The target is a rhodanese-related sulfurtransferase from Sphingobacterium. Its site combines two loops with an adjoining helical surface, where methionines and an isoleucine lie among several positively charged side chains.

Target sequence: MIQRLTFSEFKAQIAAEGVQLLDVRAAEEFASGTIVGAKLADVRRMDFKERINTMVDLQKPIYLFCHSGIRSLNAARMLESMGAVEIYDLNGGYVSWSQHIEADRTRI

Starting sequence of the 81-residue minibinder: MDLDRLERAVRAAAREIPSPDKAEDVMDEIFFARRYAEQGDERLLRDQLLHLFQMARKNYPELYERYLREGYEEFKREYLQ

The two are predicted to dock like this:
């Protein structure tokens, strides 16, 4: 099951303990800024599936994001093909996350 | 389906997209299709090719008609009969 979440849904759900959160972008993007708690798993790498097998439990929920959506869609499809049962993708990716987080900070 | 020819067509279309981010998204469509073909993942390949063509028809209709329509007709004959 693959489901795309809004910023608010995604943010609320990844706040729980033990959440499996993956940034599927390139290492350079990750180094420039990511969501707190995310582990890097670059979906463009040939060893993506092998890396995933060491990083996540496929029987628990997995939360994904990329820059804008194409890479995380493909990561989700690959994870589903590997037997992942619950996959959540951030609608609008890190671009959306960055904008919403900045907006939240300015509300104080 | 001839993915080398398709990739050349996709690249030609992407060069006419002014936004670098959007052009990169378009190139990712064919990148993942080629990955699935190399891995023998026929279901993922079919789904990714369909996504590529549907995205192009919806978002870039003039570029689709110029560069991608023949590829979509080939896809339909091979995968949707």

The binder's second helix lies across the target loops bearing R44, M46 and H67 and the helical residues I70, N74 and M78. Its third helix meets target L73 and R77. All structures, and all verdicts on whether a change helps or harms binding, are computed rather than measured. Each mutant is made from and compared with the parent sequence, the best design up to that point.

## Mutant 1

In a word, the prediction for D25→T/A33→V/R35→M is "better". All three changes lie in helix 2. Binder R35 hydrogen-bonds to the backbone of target R44 and R45, whereas M35 packs against target R44, M46 and M78. A nonpolar chain plausibly suits this methionine patch, though its contribution is not isolated. Binder T25 gives up a hydrogen bond to target S68, and V33 makes no steady contact. Elsewhere, binder E38 gains contact with target M46, while binder D21 and E24 lose their bonds to target H67 and R44. This mutant becomes the parent sequence.

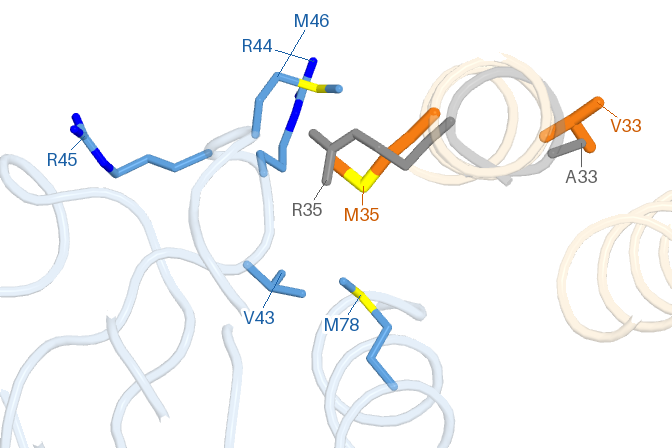
R35→M and A33→V near target R44, M46 and M78, with old side chains gray, new ones orange and target residues blue. Only one of the repeated predictions is pictured each time, with dashes for its possible hydrogen bonds; a bond that most other predictions lack is treated as absent in the text.

## Mutant 2

The binder with D21→H/M35→R/D41→Y is predicted to be far weaker than the parent sequence. Binder R35 recovers its backbone hydrogen bonds but lacks methionine's contact with target M78. In the binder's loop, Y41 reduces a salt bridge with target K49 to a hydrogen bond. Either loss may outweigh the packing of binder H21 on target H67. The parent sequence stays.

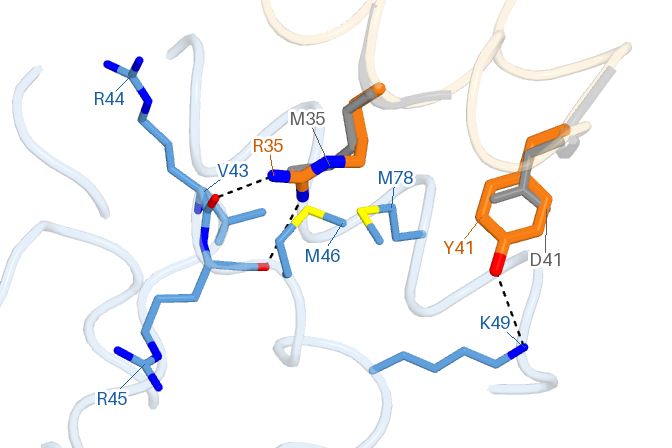
M35→R and D41→Y with target R44, M46, K49 and M78.

## Mutant 3

The predicted effect of E29→K/E38→V/L44→T on affinity is strongly detrimental, and no reliable complex is obtained. In the parent sequence, binder E29 rests on target I70, binder E38 on target M46, and binder L44, in helix 3, on target R77 and M78. Threonine offers less nonpolar surface than leucine, and lysine adds positive charge facing a basic site. Both may contribute.

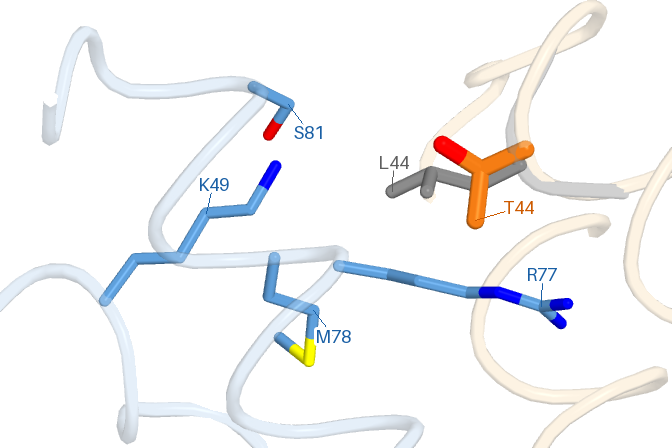
L44→T, laid onto the parent's pose, with target K49, R77, M78 and S81.

## Mutant 4

The F31→D/M35→E variant shows greatly reduced predicted binding, and the binder cannot be placed with confidence. Both original side chains pack against target R44, and binder M35 also reaches target M46 and M78. Acids might seem suited to an arginine, but these positions appear to need nonpolar packing instead.

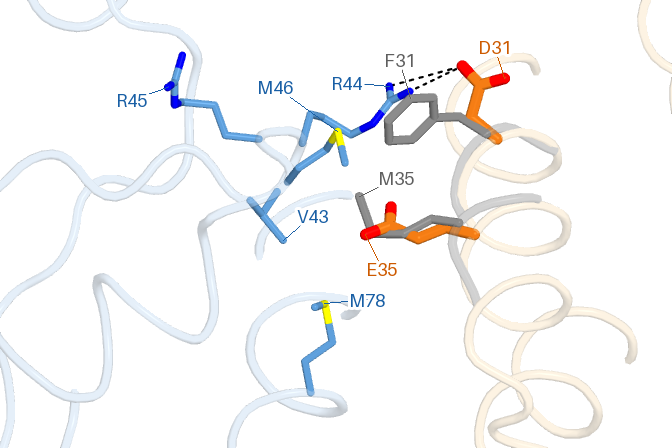
M35→E and F31→D with target R44, M46 and M78.

## Mutant 5

The T25→K/F31→L/F32→I mutant is expected to bind far less avidly than the parent sequence, and its docking is uncertain. Binder F31 covers target R44, and binder F32 fits against target V43, R71 and N74. Smaller aliphatic chains may not substitute for these flat rings. Lysine at binder position 25, which grazes target G69 and I70, could also be too large or too positive.

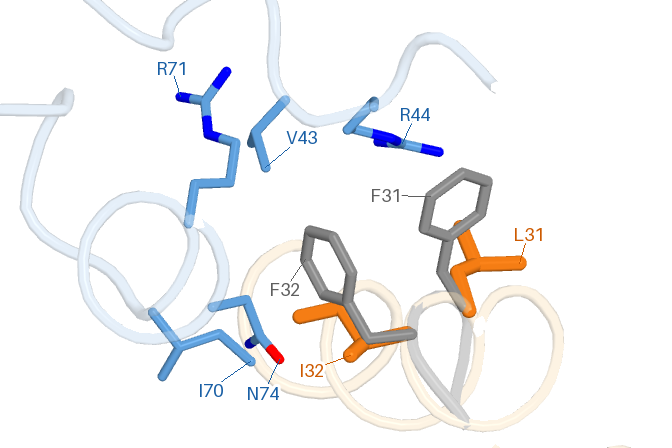
F32→I and F31→L, laid onto the parent's pose, with target V43, R44, R71 and N74.

## Mutant 6

In the E29→L/F31→Q/Y36→M variant, modelled recognition of the target is much poorer, with no dependable binding mode. Binder Y36 had packed on target N74 and M78 while hydrogen-bonding to N74, and methionine has neither its ring nor its hydroxyl. The binder also gives up the ring facing target R44 and the acid beside target I70, so the cause cannot be narrowed down.

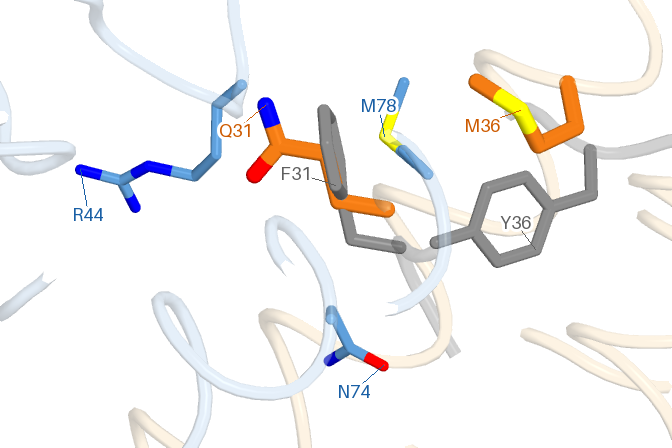
Y36→M and F31→Q with target R44, N74 and M78.

## Mutant 7

The computed verdict on D28→T/E29→K/Q39→N is "much worse". Binder T28 still packs on target I70 but cannot form aspartate's salt bridge with target R44, and binder K29 leaves I70. The shorter N39 loses glutamine's packing and backbone hydrogen bond with target M46, only brushing target M78. Each change thus removes an interaction from helix 2.

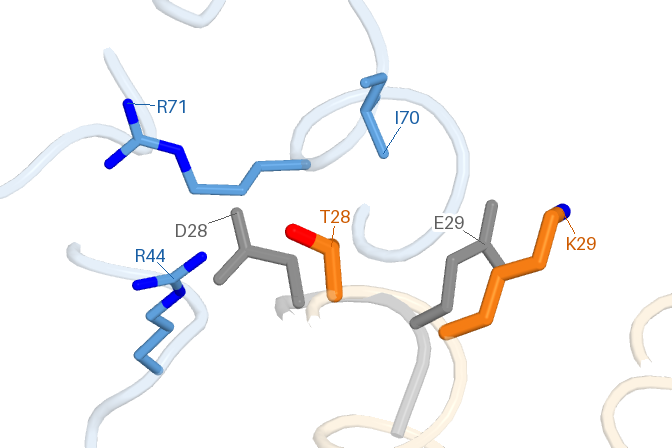
D28→T and E29→K with target R44, I70 and R71.

## Mutant 8

With D28→N/Q48→S, the binder is modelled as far weaker than the parent sequence. Binder N28 keeps aspartate's shape and its packing on target I70, but offers target R44 only a neutral hydrogen bond. In helix 3, S48 loses glutamine's faint contacts with target I70, N74 and R77. The missing charge seems the likelier cause, and new packing of binder F32 on target R44 does not compensate.

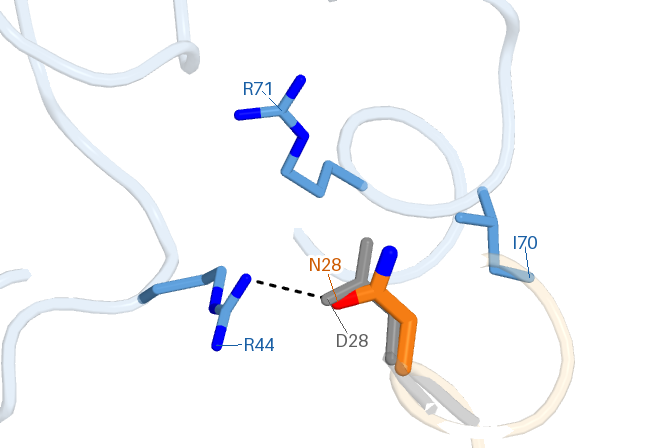
D28→N with target R44, I70 and R71.

## Mutant 9

For D28→N/E29→T/Y36→F, the expected effect on affinity is severely detrimental. Binder F36 still packs on target N74 and M78 but lacks the hydroxyl that bonded to N74. Binder N28 again replaces the salt bridge to target R44 with a hydrogen bond, and neither it nor binder T29 holds target I70. Keeping the ring at position 36 is apparently not enough to offset these losses.

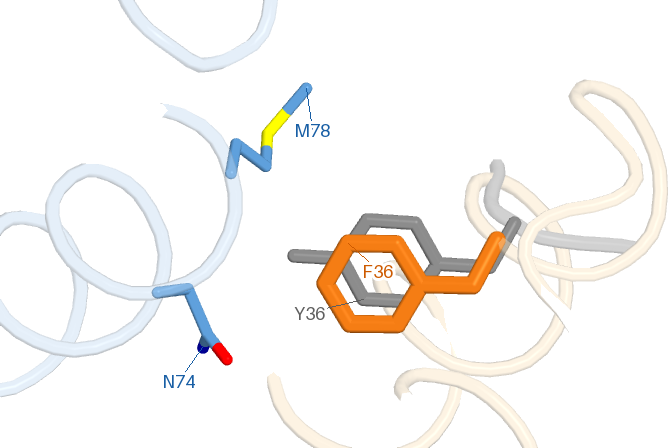
Y36→F with target N74 and M78.

## Mutant 10

Predicted binding falls sharply in the F32→R/H51→F variant, which finds no convincing position on the target. Arginine puts a positive charge where binder F32 nestled against target V43, R71 and N74, and repulsion from R71 is plausible. Binder H51 only lightly touched target I70, L73 and R77, though its replacement may also matter.

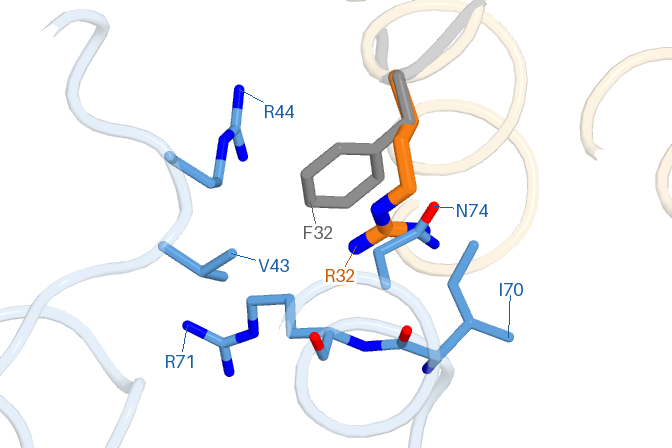
F32→R, laid onto the parent's pose, with target V43, R71 and N74.

## Mutant 11

The Y36→F/E38→N/Q48→T mutant is predicted to bind much less avidly than the parent sequence. Binder F36 retains target M78 but loses N74 altogether. Binder N38 and the unchanged M35 both leave target M46, while binder T48 remains marginal and H51 gains packing on target R77. Since binder D28 is intact here, the result adds to the suspicion that the tyrosine hydroxyl matters.

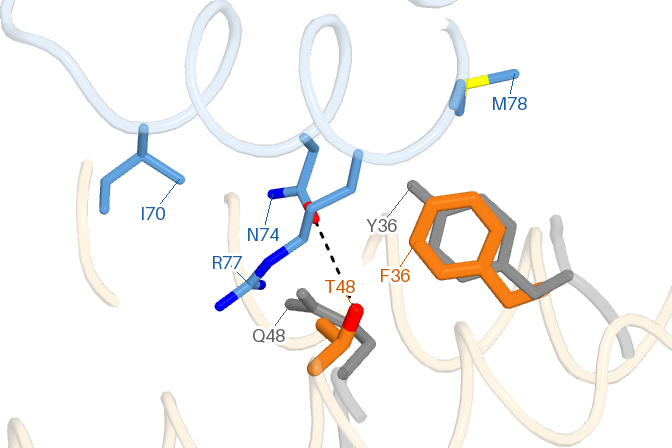
Y36→F and Q48→T with target I70, N74, R77 and M78.

## Mutant 12

Computed recognition of the target is far poorer with T25→L/L44→K, and no trustworthy complex emerges. Lysine replaces the binder leucine that packed on target R77 and M78, bringing like charges together. Leucine at binder position 25 may also crowd target G69 and I70.

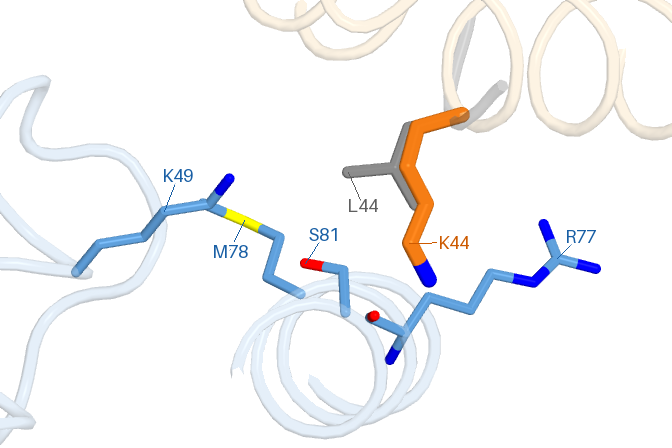
L44→K, laid onto the parent's pose, with target K49, R77, M78 and S81.

## Mutant 13

In brief, A9→G/S19→D is predicted to be better. Neither position, one in helix 1 and one in the following loop, steadily touches the target before or after. Nevertheless, binder D21 regains its hydrogen bond to target H67, and binder E24 its salt bridge with target R44. The effect is presumably indirect, perhaps a shift at the start of helix 2 or greater attraction to the basic site. This mutant becomes the parent sequence.

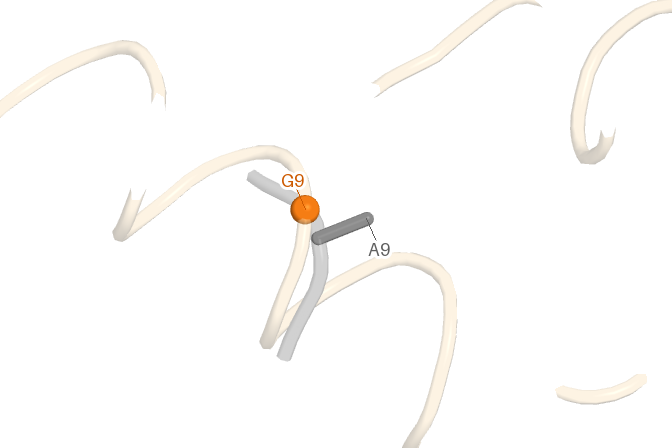
A9→G, with no target residue close enough to be drawn.

## Mutant 14

The binder carrying E29→R/E38→D/L44→E is expected to be far weaker than the parent sequence, and its placement is unresolved. Glutamate could in principle pair with target R77, but it sacrifices leucine's nonpolar surface against R77 and M78. Binder R29 also reverses the charge beside target I70, while D38 shortens a side chain that only skimmed target M46.

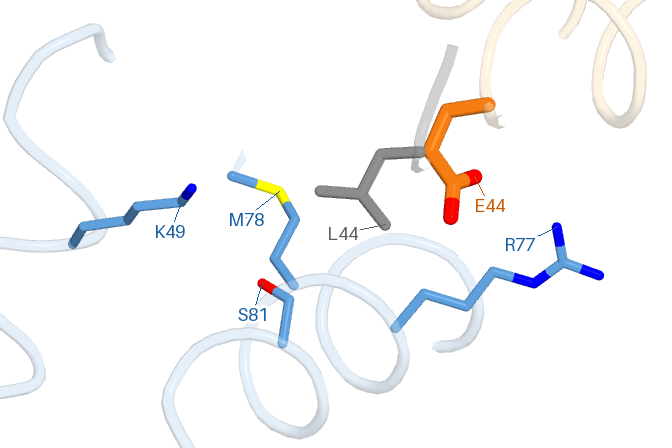
L44→E with target K49, R77, M78 and S81.

## Mutant 15

The modelled effect of E24→R/L44→F on affinity is highly detrimental. Binder F44 keeps target R77 and M78 and adds S81. Binder R24 trades the salt bridge with target R44 for one with the target's E29, and sits near the like charge of target R71. Although binder D28 now pairs with target R71, binder M35 and Q39 lose interactions with target M46, and binder D41 with target K49. Either the charge reversal or the bulkier ring may displace the binder.

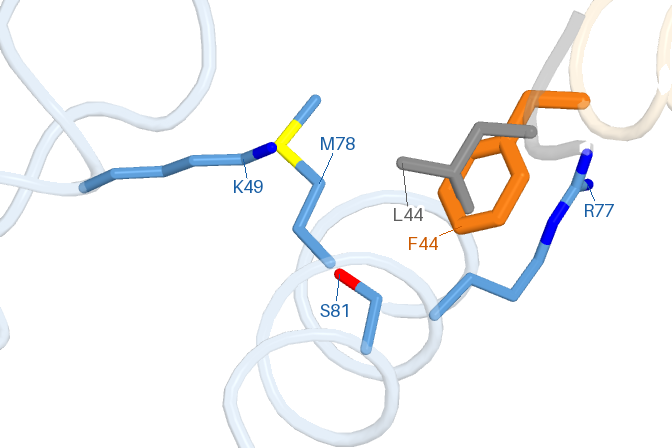
L44→F with target K49, R77, M78 and S81.

## Mutant 16

The E38→A/M55→Q/K76→R variant shows improved predicted binding. Binder A38, like the glutamate before it, just grazes target M46. Binder positions 55 and 76, in helices 3 and 4, have no steady target contact with either residue. The contacts do not explain the gain. This mutant is carried forward.

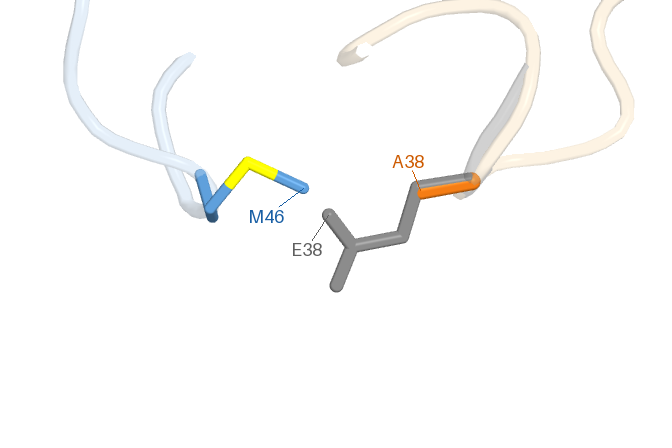
E38→A with target M46.

## Final design

Mutant 16 is the best overall and combines the changes of mutants 1, 13 and 16. It is predicted to bind far better than the starting design, with a confidently modelled interface.

Final sequence: MDLDRLERGVRAAAREIPDPDKAETVMDEIFFVRMYAAQGDERLLRDQLLHLFQQARKNYPELYERYLREGYEEFRREYLQ

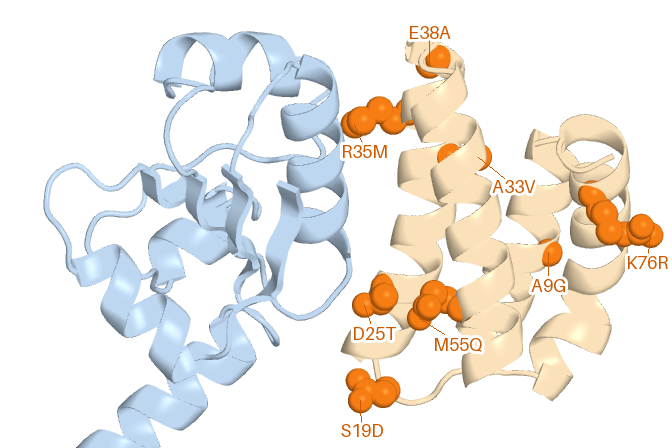
The final complex, with the target pale blue, the binder pale orange and side chains that differ from the start as orange spheres.

Because changes always came in groups, preferences at single positions are inferences. The predictions favor a nonpolar core on the binder: aromatic F31 against target R44, F32 against target V43, R71 and N74, M35 across target M46 and M78, and L44 against target R77 and M78. Around it they favor acids, with binder E24 and D28 pairing with target R44, D41 pairing with target K49, and E29 lying on target I70. Hydrogen bonds run from binder Y36 to target N74, Q39 to the backbone of target M46, and D21 to target H67. A compact T25 beside target G69 and I70, and H51 against target L73, complete the interface.

The predictions disfavor mutants that neutralize binder D28, remove the rings at 31 and 32 or the hydroxyl at 36, put polar or charged residues at 35 or 44, or add positive charge facing this already basic site.